Mutations in a nanobody designed against a Klebsiella winged helix-turn-helix regulator

The starting design is a nanobody (VHH) modelled against a winged helix-turn-helix transcriptional regulator from Klebsiella, possibly just one domain of that protein. All structures and mutation effects here come from computer prediction, and none has been measured. Residues are numbered sequentially along each chain, not by an antibody scheme.

Target sequence: MEETGKTAAGKSPLSSKNEILSGCQAQTIFNHITSKWGVKTIIVLMQGELRFSQLKRHLHNITDRMLIKTLHELEEDGLICREFNETERNKAFYSLSSEGNELAVILKSVTEWVQSFSTRSS

Starting nanobody: EVQLVESGGGLVQTGGSLRLSCTASGSGKFGATMGWYRQVPGTQYELVAGIMSGRRIKYEDSVKGRFTISRDNAKNTLYLQMNSLKPEDTGMYYCAGSFPGYPDMSWGQGTQVTVSS

Predicted structure:
Amino acid sequence: MEETGKTAAGKSPLSSKNEILSGCQAQTIFNHITSKWGVKTIIVLMQGELRFSQLKRHLHNITDRMLIKTLHELEEDGLICREFNETERNKAFYSLSSEGNELAVILKSVTEWVQSFSTRSS
Amino acid sequence: EVQLVESGGGLVQTGGSLRLSCTASGSGKFGATMGWYRQVPGTQYELVAGIMSGRRIKYEDSVKGRFTISRDNAKNTLYLQMNSLKPEDTGMYYCAGSFPGYPDMSWGQGTQVTVSS
Repeated sequence: MEETGKTAAGKSPLSSKNEILSGCQAQTIFNHITSKWGVKTIIVLMQGELRFSQLKRHLHNITDRMLIKTLHELEEDGLICREFNETERNKAFYSLSSEGNELAVILKSVTEWVQSFSTRSS
Repeated sequence: EVQLVESGGGLVQTGGSLRLSCTASGSGKFGATMGWYRQVPGTQYELVAGIMSGRRIKYEDSVKGRFTISRDNAKNTLYLQMNSLKPEDTGMYYCAGSFPGYPDMSWGQGTQVTVSS
């Protein structure tokens, strides 16, 4: 109970839970945003809102089924928004939510770190 | 395919109110994005009100403060409360909604709203 008095007693958050995150919702979101297509979709949307066909063009080799699934998951997580087309009633645009933009900056930094790391001589 | 059914339209005098309802038939449940479009025959459709991804609400400028969009997830129903109606609001009103597994929006058949002067 005294601060830090028992850090060695196997009460380490990492050792005692054997998980990076706690809570089912957090684990679910983490899985979505760390997936191959989840990361790529979020980063591609940094350029602005895109229609489904435009997203598919940017996401090389993704199938329709996988893109639909990815967009649904990210929308349910609150990381992207599906917006109505004002003149084409059956078409939608996708964009990052406020929270999605915050995450996209973080993910972009991760990709930049990886690129830098992969080109280091050491 | 999911079918959307609108109700609540009709004839009303200027200054009156109507409440539009929209339900999905069958086992379809609305996704996070849903809204209302309207059209005067021979013109373009325009988005009147939308709930974007369950959190952002957008209104066409001419209806702000007069119309309120809402949903009841337990009843799988989308509503549009229309107050202070004007003759300019006359048109066919269509419900639109997203559904899991579909990339685009589904539409209903529409319900007529007519505002007399």

The nanobody sits across a target helix carrying Glu75 and the strands and loop that run from Arg82 to Tyr94. Its Thr33 (CDR1) and Ser53 (CDR2) hydrogen-bond to target Glu75, and its Lys58 pairs with target Glu86. CDR3 lies against target Arg82, with binder Pro103 resting on target Phe52 and Ile68. Framework residues also take part: Tyr37 and Leu47 cover target Phe84, while Tyr45 and Trp107 meet target Arg89.

Every mutation is in the nanobody. Each variant is built on, and compared with, the best design so far, called the reference.

Variant 1. Met52→Arg in CDR2 leaves predicted binding about the same. The methionine lies against target Phe84, whereas the arginine forms a salt bridge with target Glu83, and binder Asp104 picks up a contact with target Lys91. Trading a hydrophobic contact for a charge pair appears to come out even, so the starting design remains the reference.

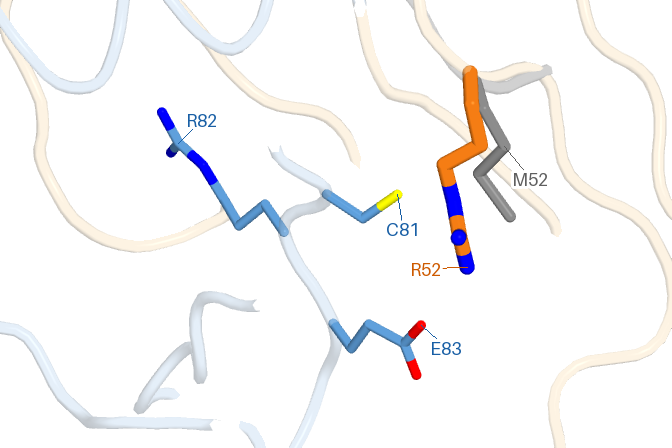
Met52→Arg near target Cys81, Arg82 and Glu83, with the old binder laid onto the new pose, the old side chain in gray, the new one in orange and target residues in blue. Only one of the repeated predictions is pictured each time, with dashes for its possible hydrogen bonds; the text follows the consensus of the predictions, so the two can differ.

Variant 2. Met34→Trp/Ser98→Trp is predicted to weaken binding. In the reference, Met34 in CDR1 only grazes target Phe84, and Ser98 in CDR3 sits against target Arg82. The variant has no reliable pose from which to read new contacts. Either large ring could crowd the interface or disturb the nanobody itself, and their effects cannot be separated.

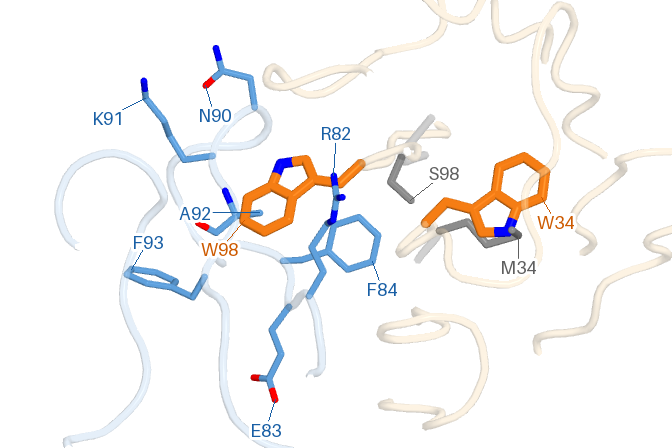
Met34→Trp/Ser98→Trp laid onto the earlier design's pose, with target Arg82 to Phe84 and Asn90 to Phe93.

Variant 3. Tyr102→His in CDR3 makes no real difference to predicted binding and is not kept. Both residues hydrogen-bond to target Arg82 through their backbone, and binder Asp104 again gains a contact with target Lys91. A main-chain bond needs no particular side chain, which may be why one aromatic ring can stand in for another.

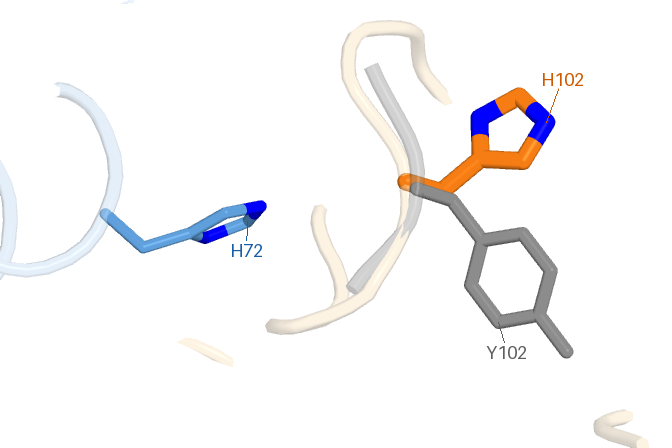
Tyr102→His beside target His72.

Variant 4. With Tyr102→Glu/Asp104→Thr, binding is predicted to weaken. These CDR3 positions supply the reference with a backbone bond to target Arg82 and a contact with target Asn90, respectively, and the variant cannot be placed with confidence. Removing a ring and relocating a negative charge might unsettle the loop, but neither mutation can be singled out.

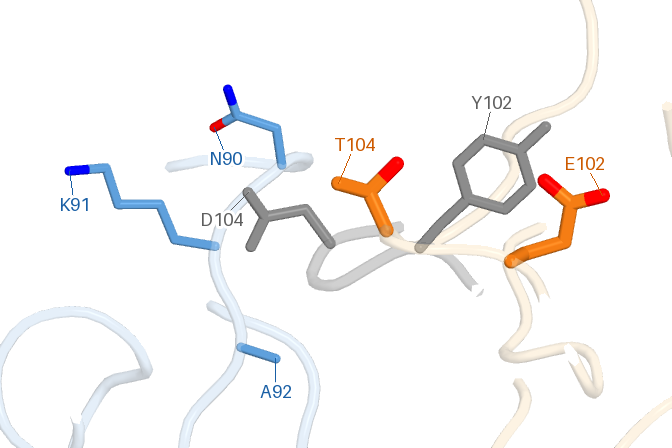
Tyr102→Glu/Asp104→Thr with target Asn90, Lys91 and Ala92.

Variant 5. Ser53→Trp/Pro100→Leu is predicted to weaken binding and yields no dependable pose. Binder Ser53 hydrogen-bonds to target Glu75 and to the backbone of target Ile80 and Arg82, while Pro100 in CDR3 only brushes target His72. Tryptophan may be too large for the serine's close polar surroundings, although the leucine could also contribute.

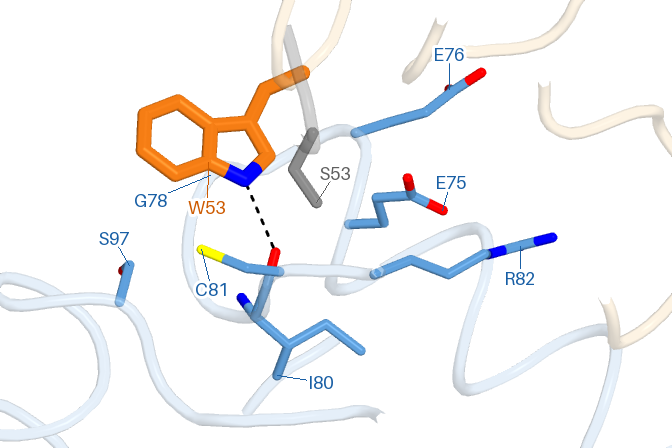
Ser53→Trp among target Glu75, Glu76, Gly78, Ile80, Cys81, Arg82 and Ser97.

Variant 6. Lys58→Thr/Asp104→Ser also lowers predicted binding. Threonine cannot reproduce the salt bridge from Lys58 in CDR2 to target Glu86, and serine shortens and neutralizes the side chain that touches target Asn90. Either loss could matter, and the modelled complex is too uncertain to say which.

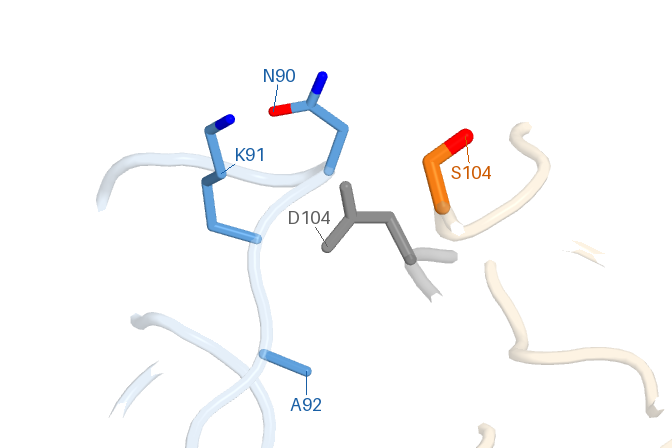
Asp104→Ser laid onto the earlier design's pose, near target Asn90, Lys91 and Ala92.

Variant 7. Ser98→Asp on its own is predicted to weaken binding, leaving no well-defined pose. Since the serine lies against target Arg82, an acid might seem a natural partner. Target Glu75 is also close, however, and a carboxylate may be repelled by it or be costly to bury.

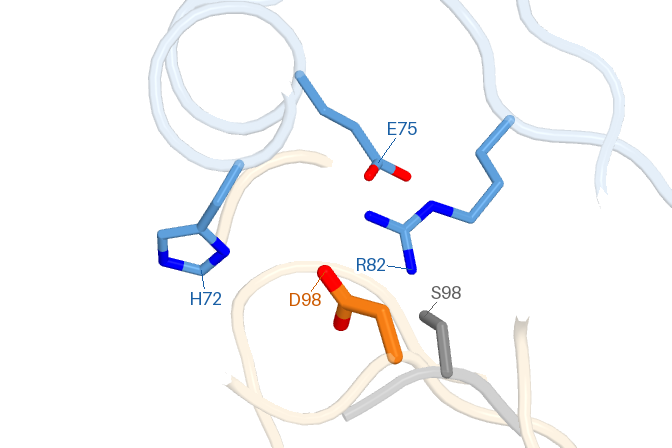
Ser98→Asp with target His72, Glu75 and Arg82.

Variant 8. Ser98→Lys likewise weakens predicted binding, and its placement is uncertain. It puts a long, positive side chain where the serine meets target Arg82. Since both charges fare poorly, as does the pair containing tryptophan, the simplest inference is that this position needs a small, neutral residue.

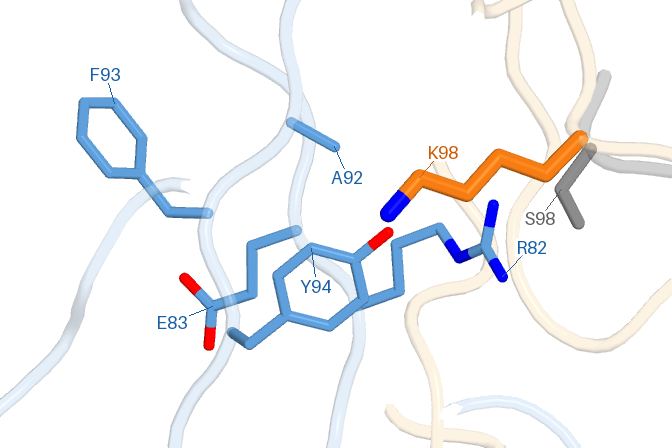
Ser98→Lys laid onto the earlier design's pose, with target Arg82, Glu83, Ala92, Phe93 and Tyr94.

Variant 9. Arg56→His/Asp104→Ser is predicted to weaken binding, again without a trustworthy pose. Arg56 in CDR2 makes only glancing contact with target residues including Cys81 and Glu83, and binder Asp104 touches target Asn90. The replacement of Asp104 is shared with variants 4 and 6, which suggests that the aspartate matters, but each also carries a second mutation.

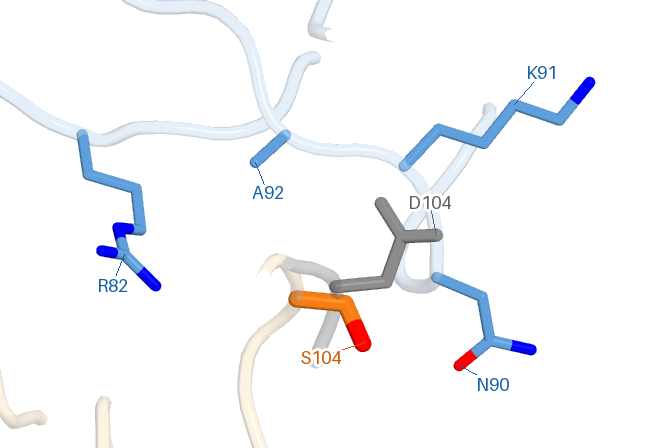
Asp104→Ser with target Arg82, Asn90, Lys91 and Ala92.

Variant 10. For Thr33→Ile in CDR1, the prediction is weaker binding. The threonine hydrogen-bonds to target Glu75 and lies against target Arg82 and Phe84, while the variant settles into no convincing pose. Isoleucine keeps the branched shape but is larger and has no hydroxyl, so it probably leaves the glutamate facing a nonpolar group.

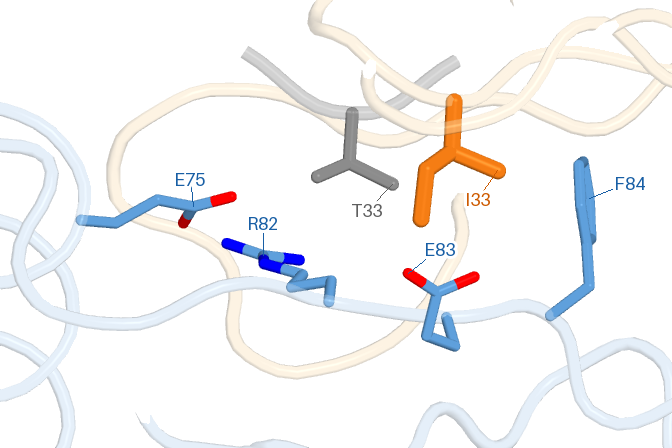
Thr33→Ile with target Glu75, Arg82, Glu83 and Phe84.

Variant 11. Gly35→Ser/Ser53→Ala leaves predicted binding essentially level and is not carried forward. Position 35 in CDR1 goes from grazing target Phe84 to having no steady contact. Ala53 gives up the serine's hydrogen bonds and only skims target Glu75, Glu76 and Gly78. New bonds may compensate: binder Ser98 reaches target Glu75, binder Arg56 pairs with target Glu99, and binder Tyr37 bonds to the backbone of target Phe84. Alongside variant 5, this suggests that small size matters more than the hydroxyl at position 53.

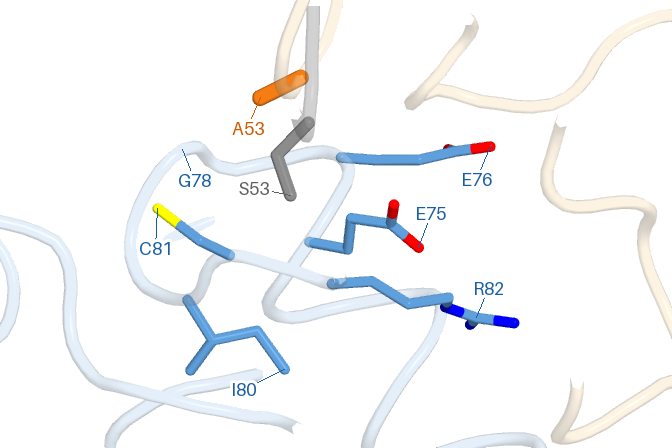
Ser53→Ala with target Glu75, Glu76, Gly78, Ile80, Cys81 and Arg82.

Variant 12. Met52→Leu/Met105→Leu has little effect on predicted binding, and the reference stands. Binder position 52 shifts its contact from target Phe84 to Glu83. In CDR3, Leu105 keeps the methionine's contact with target Phe84 and adds one with target Arg82. Both substitutions preserve hydrophobic character and approximate size, which probably explains the tolerance.

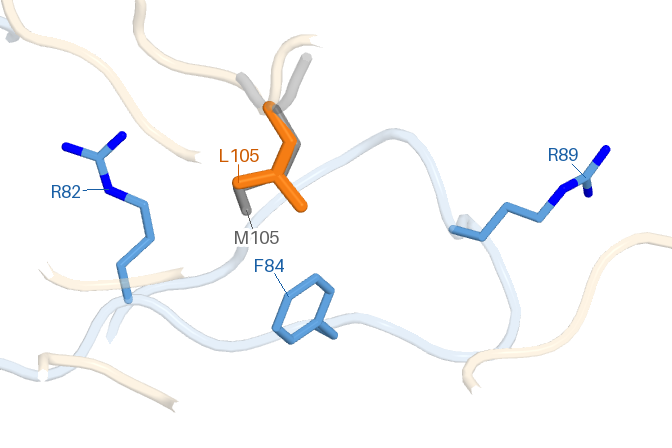
Met105→Leu with target Arg82, Phe84 and Arg89.

Variant 13. Met52→Arg/Pro100→Tyr is predicted to strengthen binding greatly and becomes the reference. Arg52 again exchanges contact with target Phe84 for a salt bridge to target Glu83. Where the proline only brushed target His72, Tyr100 lies against both His72 and Glu76 and hydrogen-bonds to the glutamate. Binder Tyr45 gains contact with target Phe84 and a backbone bond to Glu86. Binder Pro103 adds a backbone bond to target Arg82, while Met105 leaves target Phe84.

Because Met52→Arg alone was neutral, the tyrosine is the likely source of the gain, though the two may cooperate. Its ring can cover the helix surface while offering a hydroxyl to an acid.

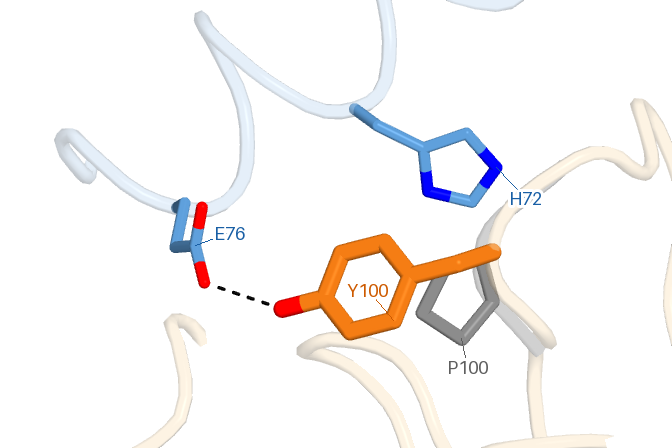
Pro100→Tyr with target His72 and Glu76.

Variant 14. Tyr102→Arg is predicted to weaken binding relative to the new reference. The tyrosine now makes backbone bonds to target His72 and Arg82, and arginine retains only the latter. Backbone bonds from binder Tyr45 to target Glu86 and from binder Pro103 to target Arg82 also disappear, as does the contact of binder Asp104 with target Lys91. Given the earlier tolerance of histidine, a ring here may help hold CDR3 in shape.

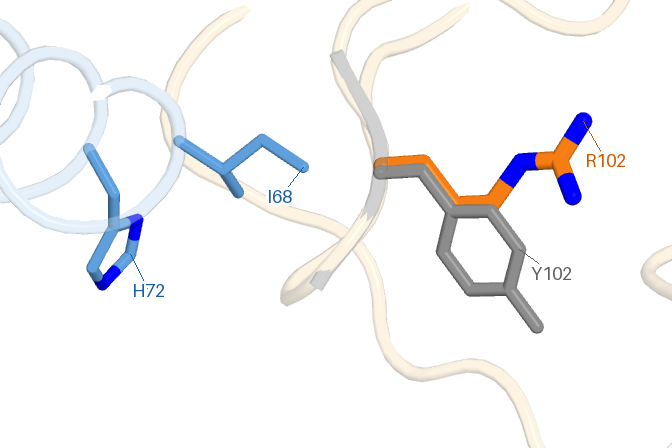
Tyr102→Arg with target Ile68 and His72.

Variant 15. Phe99→Leu in CDR3 is predicted to strengthen binding and is adopted as the reference. Both residues bond to target His72 through their backbone, so direct contact does not explain the gain. Elsewhere, binder Asp104 adds a backbone bond to target Arg82 and binder Met105 returns to target Phe84, while binder Thr33 loses a backbone bond to target Glu75. The smaller side chain may let the loop settle more closely.

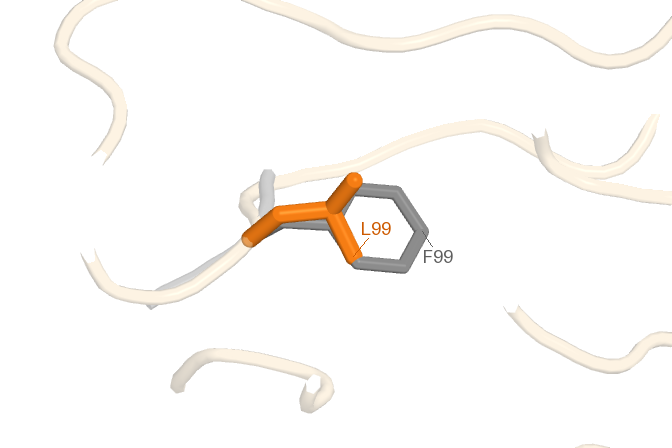
Phe99→Leu, with no target residue close enough to be drawn.

Variant 16. Gly101→Ile/Asp104→Glu in CDR3 weakens predicted binding and is set aside. The glycine lightly touches target Ile68 and His72, and the isoleucine only Ile68. Glu104 keeps the aspartate's hydrogen bonds to target Arg82 and Ala92, but its salt bridge moves from target Lys91 to Arg51. Although binder Met105 gains contact with target Glu83, binder Leu99 and Tyr102 lose their backbone bonds to target His72, and Pro103 loses its bond to Arg82. Either a branched residue in place of glycine or the longer acid could be distorting the loop.

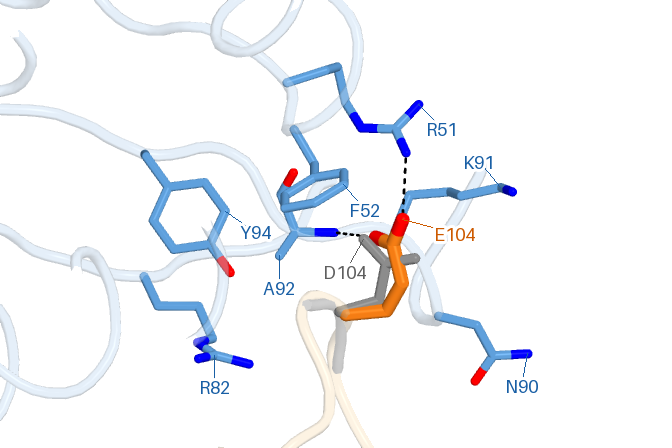
Asp104→Glu with target Arg51, Phe52, Arg82, Asn90, Lys91, Ala92 and Tyr94.

Variant 17. Tyr100→Pro, which restores the starting residue, is predicted to weaken binding and is not kept. Proline still touches target His72 but loses both the packing and the hydrogen bond with target Glu76. Binder Ser98 gains a bond to target Glu75, yet the salt bridge from binder Asp104 to target Lys91 is lost, along with the Tyr45 bond to target Glu86 and the Met105 contact with target Asn90. With Arg52 still present, this isolates a contribution from the tyrosine.

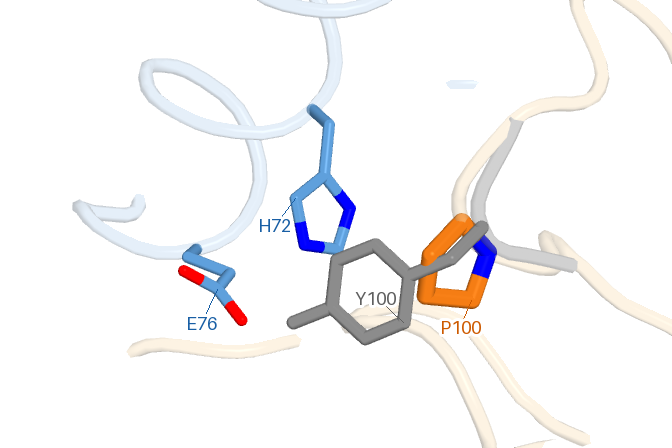
Tyr100→Pro with target His72 and Glu76.

The best design overall is variant 15, which carries Met52→Arg/Phe99→Leu/Pro100→Tyr. It is predicted to bind much more strongly than the starting design, and its interface is modelled with confidence.

Final nanobody: EVQLVESGGGLVQTGGSLRLSCTASGSGKFGATMGWYRQVPGTQYELVAGIRSGRRIKYEDSVKGRFTISRDNAKNTLYLQMNSLKPEDTGMYYCAGSLYGYPDMSWGQGTQVTVSS

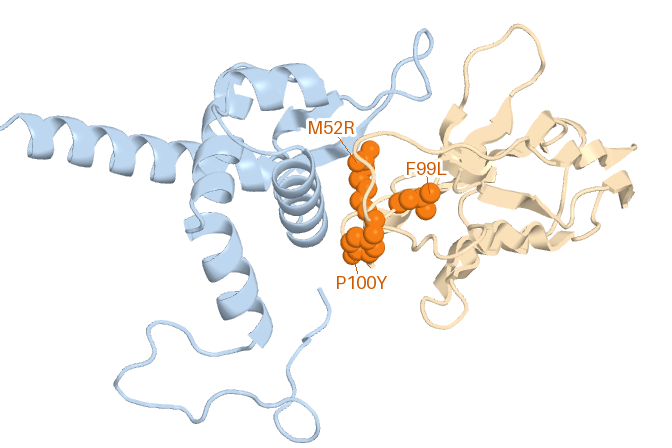
The whole final complex, with the target in pale blue, the nanobody in pale orange and the side chains that differ from the start as orange spheres.

Against this target, the predictions favor a CDR3 that bridges the His72 helix and the region from Arg82 to Tyr94. They most clearly prefer tyrosine to proline at binder position 100, where it meets target His72 and Glu76, and leucine to phenylalanine at 99. They also favor a small, neutral residue at 98, a ring at 102 and the hydroxyl of Thr33 facing target Glu75. Binder Gly101 and Asp104, the latter paired with target Lys91, seem worth keeping, though neither was changed alone.

In the final model, binder Pro103 rests on target Phe52 and Ile68. Binder Tyr37, Tyr45, Met105 and Trp107 surround target Phe84, with Tyr45 and Trp107 also holding target Arg89. Binder Arg52 and Arg56 pair with target Glu83 and Glu99, although position 52 also tolerates methionine or leucine. The predictions argue against charge at binder position 98, isoleucine at 33, arginine at 102 and, less certainly, bulk at 53 or 98. An added salt bridge is not enough in itself, and the preferred designs preserve the backbone hydrogen bonds from CDR3 to target His72 and Arg82.